Designing a minibinder against a lipocalin-like domain-containing protein

The target is a lipocalin-like domain-containing protein from Acetobacteraceae.

Target sequence: MKEKMIGIWRLVQVTARDPEGRIIPSEFGPTPIGTVQFDAERMMAALGDSRPPAAGETRFWVAYTGVWDFDGTVLSTRVDAAHPANRIGTDQVRQVRFEGARVVLQPPLRMVKGVVNHLELAWEKVG

Starting binder sequence: SEEENMIKGLKMFFKDEVKKAEKMKDEDKFKKSVRWFIIQLRVFGKDYGGQELINKQIKELKKFL

In silico complex, binder last:
């Protein structure tokens, strides 16, 4: 199970949907960038919007590391370092789906600007 | 209210997951989807509050397990 995840993956797509099923802009923008690496014990991820932010704003990005586990359906990480830092000491959970050469990670539903978002992050292996 | 909109949104996503599971006629996949949605509701409640309404939704969902 975990063997399928081991390696280095590049973020290739982020899709956000509202509760009506409409595709909406994500916090990662139209050109997301990111890398996640899994070895036997630990994972490390950094991802965000590739575009420069508007004047007076900061670029959207997140990063975290930790010890991970995968049961074939749910990926979990006990976070030990992160940006934003409020994830440190938490468990981050993702539902996992494989689609050919891609892995699709689905974080839990979240609120973004007053709208519940369903988020899918597609990754392709690069190493 | 914002809390009510949150719960409405969660219910709409759950309704869609139930429709997918029913088309598959796969009881095990249906129950896995229910368990995943319960996990999401707990995370949502922890992050955003609304625990009373969230707990009511979890109680109803457990009837399918």
């Amino acid at each position: 199970m975990k063997e399928k995840m081991i390696g280095i993956w590049r973020l290739v797509q982020v899709t956000a949907r509202d509760p009506e099923g409409r595709i909406i802009p994500s916090e990662f923008g139209p050109t997301p960038i990111g890398t996640v690496q899994f070895d036997a014990e630990r994972m490390m991820a950094a991802l965000g919007d590739s575009r420069p932010p508007a004047a007076g704003e900061t670029r959207f990005w997140v990063a975290y590391t930790g010890v991970w586990d995968f049961d074939g359906t749910v990926l979990s990480t006990r976070v030990d370092a992160a940006h934003p830092a409020n994830r440190i000491g938490t468990d981050q959970v993702r539902q996992v789906r494989f689609e050919g050469a891609r892995v699709v990670l689905q974080p839990p539903l979240r609120m973004v600007k007053g709208v519940v978002n369903h988020l899918e992050l597609a990754w392709e292996k690069v190493g | 209210s914002e809390e009510e909109n949150m719960i409405k949104g969660l219910k709409m996503f759950f309704k869609d997951e139930v429709k997918k599971a029913e088309k598959m006629k796969d009881e095990d996949k249906f129950k896995k989807s229910v368990r995943w949605f319960i996990i999401q509701l707990r995370v949502f409640g922890k992050d955003y509050g609304g625990q009373e309404l969230i707990n009511k939704q979890i109680k109803e969902l457990k009837k399918f397990l």

All structures and binding changes here come from computed predictions for each variant, not from measurements.

What verdict would you give M6E, in the binder's first helix? Unfavourable; predicted binding goes down from that of the starting design. The mutation trades a flexible, hydrophobic methionine for a negatively charged glutamate. Neither version can be placed reliably on the target, so contacts cannot explain the difference. The starting design remains the running best.

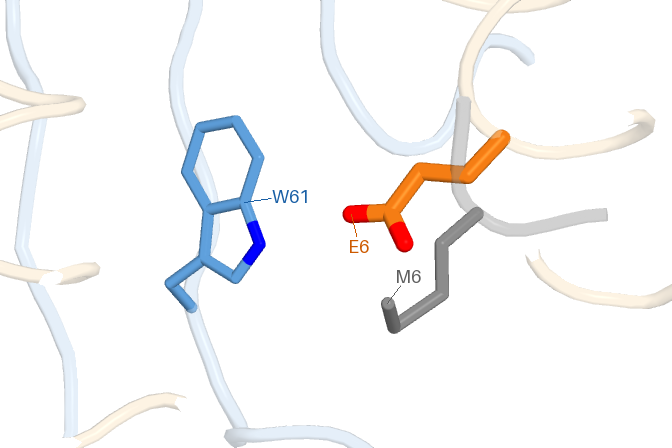
M6E near target W61, with the old binder laid onto the new pose, the old side chain in gray, the new one in orange and the target in blue. Throughout, dashed lines are the polar contacts of just the one model drawn; only those that persist from model to model count as bonds in the text.

Does Q40E, in the binder's second helix, do anything to binding? Yes, it is predicted to strengthen it greatly. With Q40 the binder has no dependable placement, whereas with E40 it settles onto a target loop, where the new residue rests against P108 and hydrogen bonds to the backbone of L109. Glutamate has nearly the shape of glutamine, but its charged carboxylate is a stronger hydrogen bond acceptor, which may help it anchor to that backbone. Q40E is carried forward in the new running best.

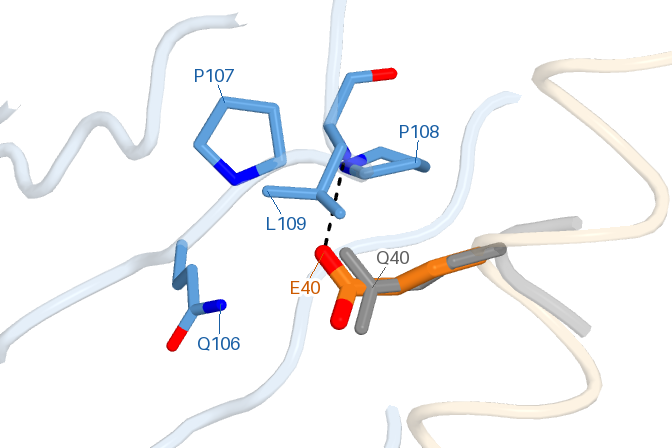
Q40E with target Q106, P107, P108 and L109.

Should we worry about adding M6V? Yes, binding is predicted to worsen sharply. Binder M6 lies against target M111, and V6 touches both M111 and V116. Binder L10 and E40 also pick up contacts with target L109, while binder E2 loses target G114. These gains do not explain a loss. One possibility is that valine, short and branched next to the backbone, suits the helix and this surface less well than a pliable methionine.

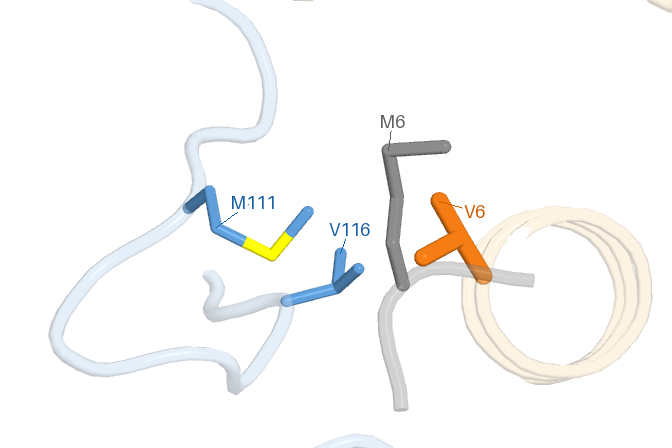
M6V with target M111 and V116.

How would you judge E40I? Very unfavourable; predicted binding falls far below that of the running best. Binder E40 meets target P108 and bonds to the L109 backbone, but with I40 the binder's position becomes uncertain. Isoleucine could in principle sit against a proline, yet its side chain cannot form hydrogen bonds, suggesting that nonpolar contact alone is not enough here.

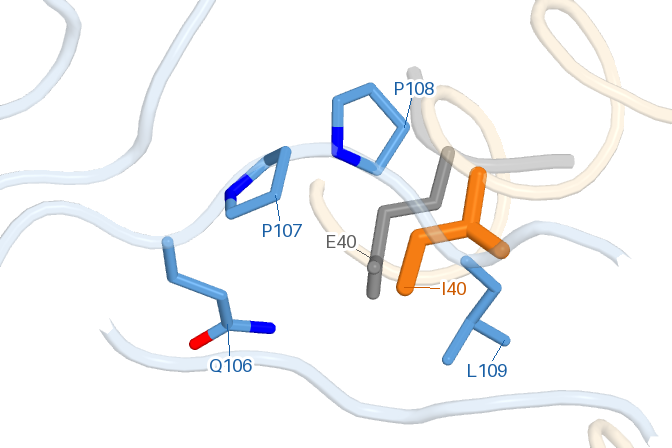
E40I laid onto the earlier design's pose, with target Q106, P107, P108 and L109.

Does F13R, in the first helix, change binding at all? Yes, it is expected to weaken it. Binder F13 nestles among target D18, P19, L109, V116 and H118. R13 keeps L109 and H118, hydrogen bonds to the latter and reaches Q106, but gives up the rest. Binder E2 and M6 shift their contacts, binder M12 loses target E20, and binder F44 loses target L109. A charged, flexible chain probably fills this largely nonpolar site less well than a flat ring.

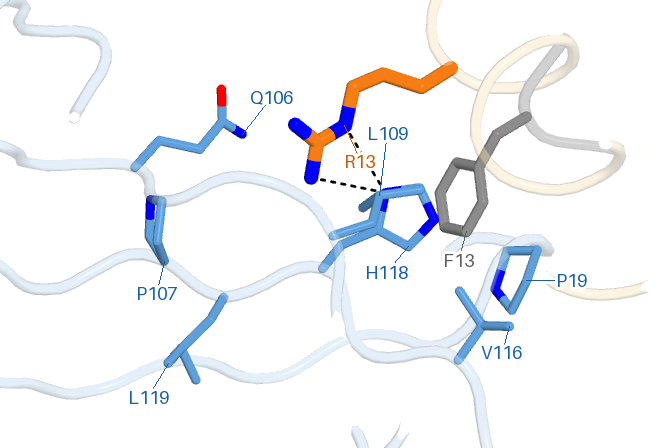
F13R with target residues including P19, Q106, L109, V116 and H118.

Is W36V, in the second helix, a cause for concern? Yes, modelled binding drops steeply. Binder W36 spreads across target V74, V93, R94 and Q95 on the strands and P107 and P108 in the loop. V36 retains only V74 and Q95, and a new contact between binder F13 and target N117 does not compensate. The broad tryptophan ring appears to bridge a surface that valine is too small to span.

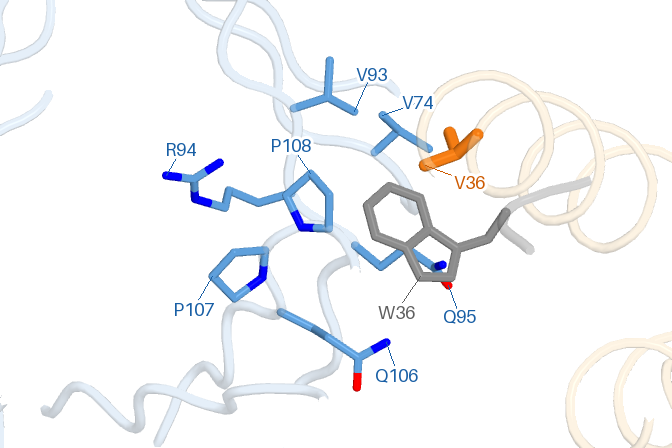
W36V with target V74, V93, R94, Q95, Q106, P107 and P108.

What is your verdict on F37Y, at the next position along? Strongly unfavourable; computed binding goes well down. Binder F37 only grazes target L109, and Y37 has no lasting contact with the target. Binder M6 gains neighbours, but binder E2, F13 and F44 lose target G114, V116 and L109, respectively. The added hydroxyl may be hard to accommodate in a nonpolar spot, disturbing how both helices sit.

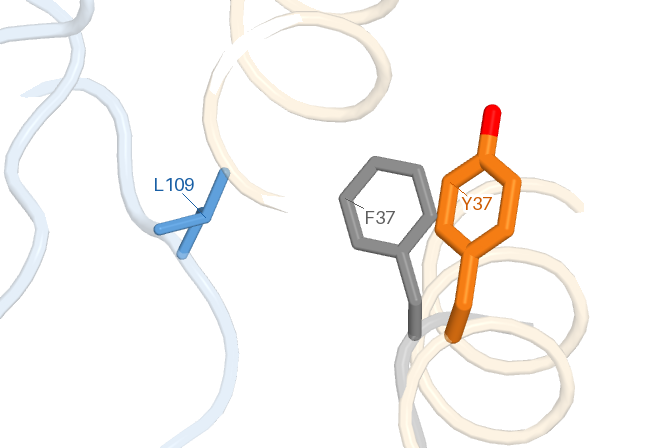
F37Y with target L109.

Does M6E have any effect now that the binder carries Q40E? Yes, it weakens predicted binding severely. This time there is a defined contact to lose, since binder M6 leans on target M111, and with E6 no reliable arrangement of the complex emerges. A charge is probably a poor partner for the target's methionine. Together with M6V, this suggests that the position needs both length and hydrophobic character.

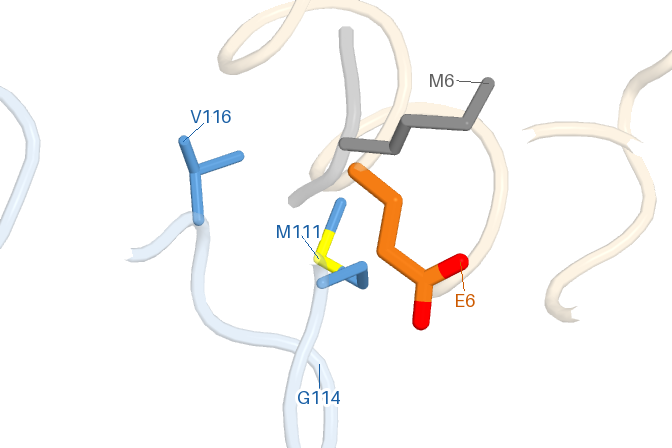
M6E with target M111, G114 and V116.

Should we be uneasy about W36S? Yes, binding is predicted to worsen. Of the wide patch covered by binder W36, S36 keeps only target Q95, and binder V43 comes away from target P108. Meanwhile binder F13 gains target N117, and binder K32 touches target T73 and hydrogen bonds to the backbone of target D71. The K32 contacts may be why serine costs less than valine, but neither small residue replaces the ring.

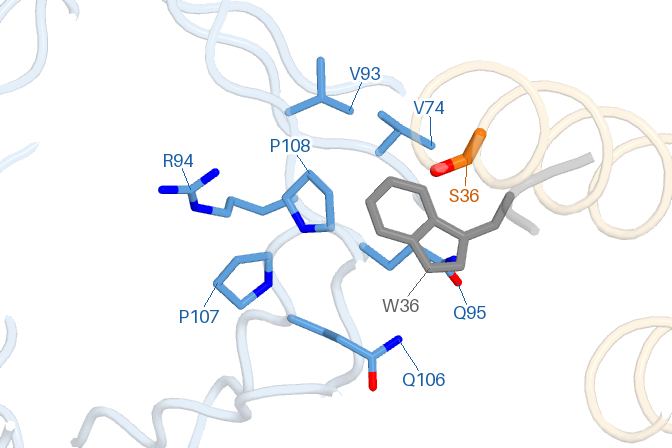
W36S with target V74, V93, R94, Q95, Q106, P107 and P108.

How would you rate E40Y for binding the target? Unfavourable; the predicted loss is large. The hold of binder E40 on target P108 and the L109 backbone gives way to a complex with no trustworthy geometry. Tyrosine can hydrogen bond, but its hydroxyl is uncharged and sits at the end of a bulky ring, so it probably cannot meet the loop as glutamate does.

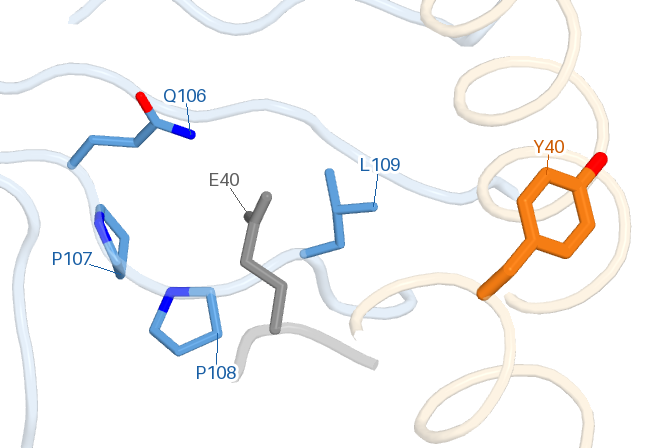
E40Y laid onto the earlier design's pose, with target Q106, P107, P108 and L109.

Does E40V make a difference? Yes, modelled binding becomes much weaker. Valine has no side-chain acceptor to take over the bond to the target's L109 backbone, and the binder again lacks a clear placement. Glutamine, isoleucine, tyrosine and valine all fall far short of glutamate, which points to a need for its particular combination of reach, charge and hydrogen bonding.

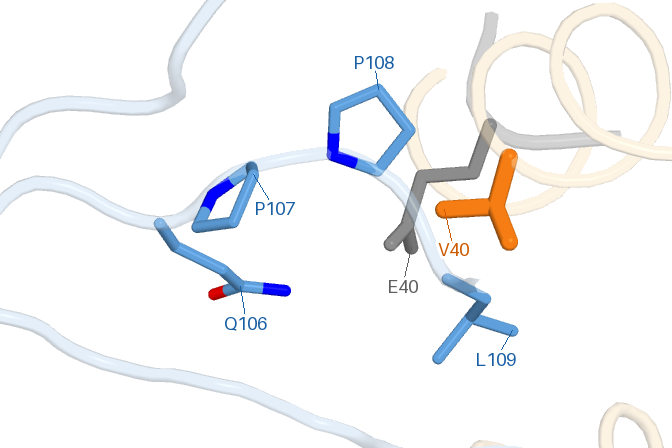
E40V laid onto the earlier design's pose, with target Q106, P107, P108 and L109.

Need we worry about Y48K, further along the second helix? Yes, binding is expected to suffer badly. Binder Y48 lies against target R110 and M111 and hydrogen bonds to the M111 backbone, whereas K48 makes no consistent contact. Binder F44 also loses target L109 and R110, and binder E2 loses target G114, although binder M6 gains contacts. Lysine removes the ring, and its positive charge may be unwelcome near target R110.

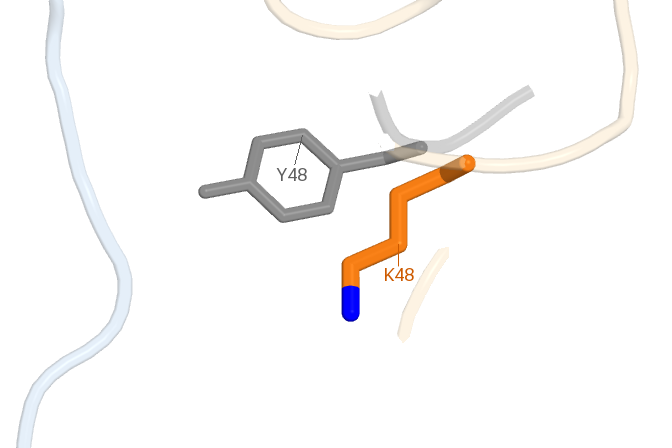
Y48K with the old binder laid onto the new pose, and no target residue close enough to be drawn.

What verdict does Y48W deserve? Unfavourable; predicted binding goes down a long way. Where binder Y48 engages target R110 and M111, the W48 variant cannot be positioned with any certainty. Being aromatic is evidently not sufficient. Tryptophan is wider and carries its hydrogen bond donor in a different place, so it may be unable to reproduce tyrosine's bond to the backbone.

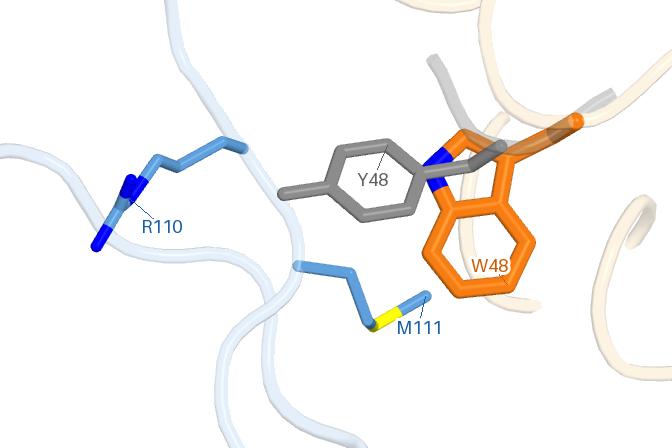
Y48W with target R110 and M111.

Does Y48R move binding either way? Yes, it is predicted to weaken it greatly. No dependable interface replaces the contacts of binder Y48 with target R110 and M111. Arginine offers a flat end group and hydrogen bond donors, but like lysine it would bring positive charge toward target R110. The substitutions here together suggest that tyrosine's ring and hydroxyl fit as a unit.

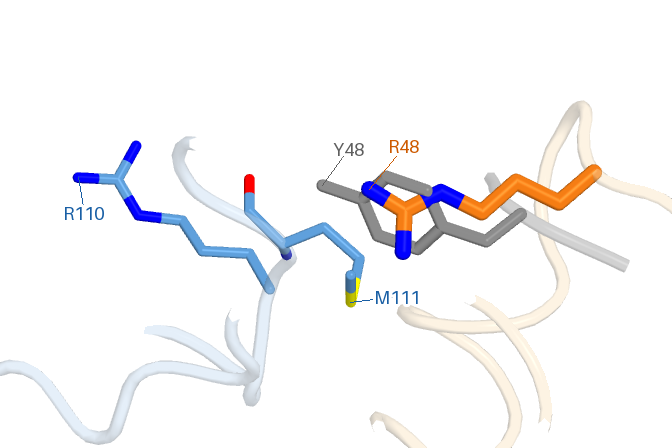
Y48R laid onto the earlier design's pose, with target R110 and M111.

Is there reason to be wary of I39M, in the second helix? Yes, computed binding is far worse. Binder I39 merely brushes target V93, yet with M39 the whole placement of the binder becomes doubtful. So light a contact does not explain so large a loss. Isoleucine might support its neighbours in the binder, such as W36 and E40, but that is conjecture.

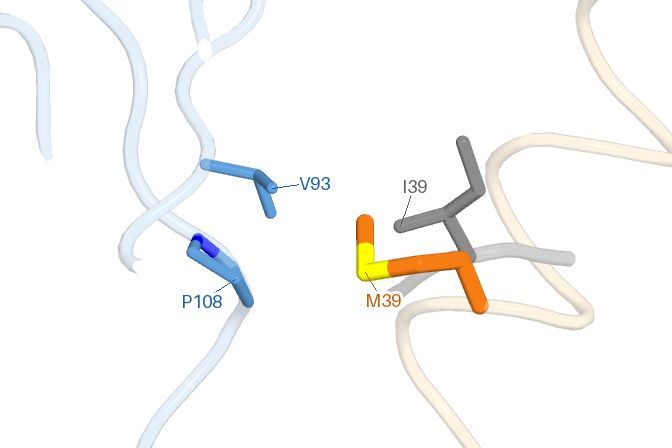
I39M with target V93 and P108.

How would you call F13Y? Very unfavourable; predicted binding falls heavily. Binder Y13 keeps the contacts of F13 with target D18, P19, L109, V116 and H118, and adds hydrogen bonds to the backbones of target R17, D18, V116 and H118. The contacts alone do not account for the result. Burying a hydroxyl means stripping away its water and finding room for it, which may cost more here than the bonds return. As with F13R, added hydrogen bonding is no guarantee of a better design.

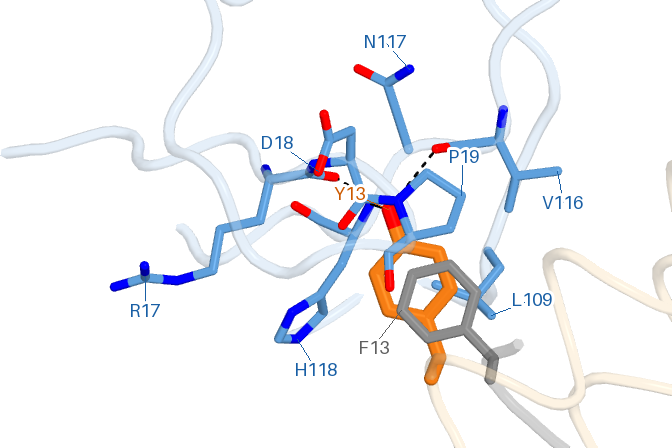
F13Y with target R17, D18, P19, L109, V116, N117 and H118.

Does D16N, in the first helix, do anything to binding? Yes, it is predicted to strengthen it. Binder D16 has no stable contact with the target, while N16 hydrogen bonds to the backbone of target P19. Asparagine can donate a hydrogen bond to a backbone carbonyl, which charged aspartate cannot, and removing the charge may also ease repulsion from target D18 and E20. Elsewhere, binder F13 gains target N117, and binder W36 and E40 form hydrogen bonds to target Q106 and H118, respectively. D16N joins Q40E in the running best.

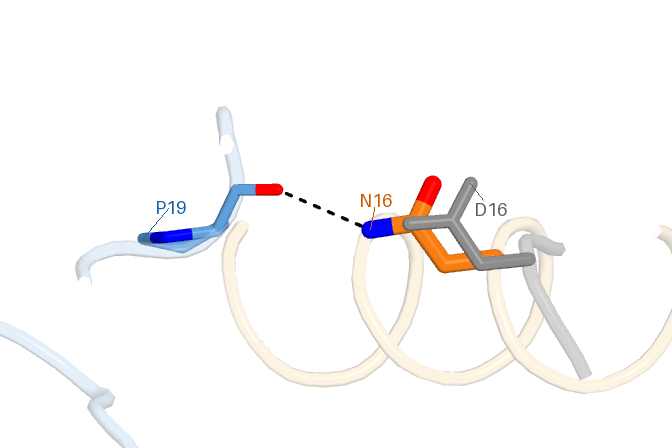
D16N with target P19.

Should N55D, in the third helix, worry us? No, it seems to leave predicted binding about where it is. Neither N55 nor D55 of the binder keeps up any contact with the target, so the added charge probably has little to act on. The mutation is not carried forward.

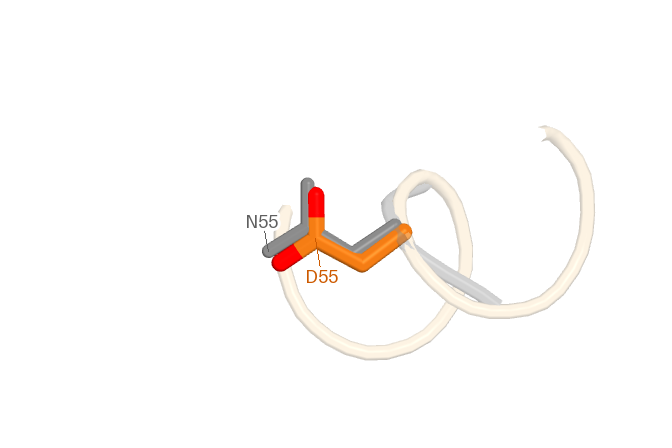
N55D, with no target residue close enough to be drawn.

The best design overall is D16N+Q40E, which has a confidently modelled interface and is predicted to bind far better than the starting design.

Final binder sequence: SEEENMIKGLKMFFKNEVKKAEKMKDEDKFKKSVRWFIIELRVFGKDYGGQELINKQIKELKKFL

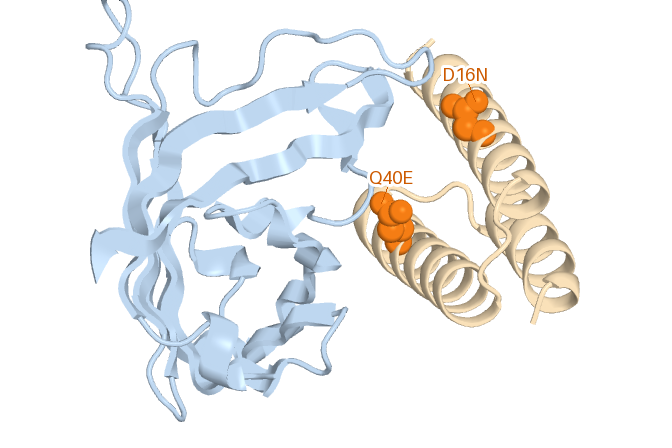
The whole final complex, with the target in pale blue, the binder in pale orange and the side chains changed by D16N+Q40E as orange spheres.

What does this target want from a binder? The predictions favour well-placed hydrogen bonds to its backbone, surrounded by close nonpolar packing. The polar anchors are a glutamate at binder position 40 for target L109, a tyrosine at 48 for target M111, and a neutral asparagine at 16 for target P19. For packing, they favour a broad tryptophan at binder position 36 spanning the target's strands and P107 and P108, a phenylalanine at 13 among target P19, L109, V116 and H118, and a methionine at 6 against target M111. Binder M12, V43 and F44 add further packing, though no trial tests them.

The predictions argue against shrinking binder W36, replacing E40 or Y48 even with related side chains, putting a charge or a short branched residue at position 6, adding charge at 13, or adding a hydroxyl to F13 or F37. They also favour keeping binder I39, a reminder that a residue with little direct contact is not necessarily free to change.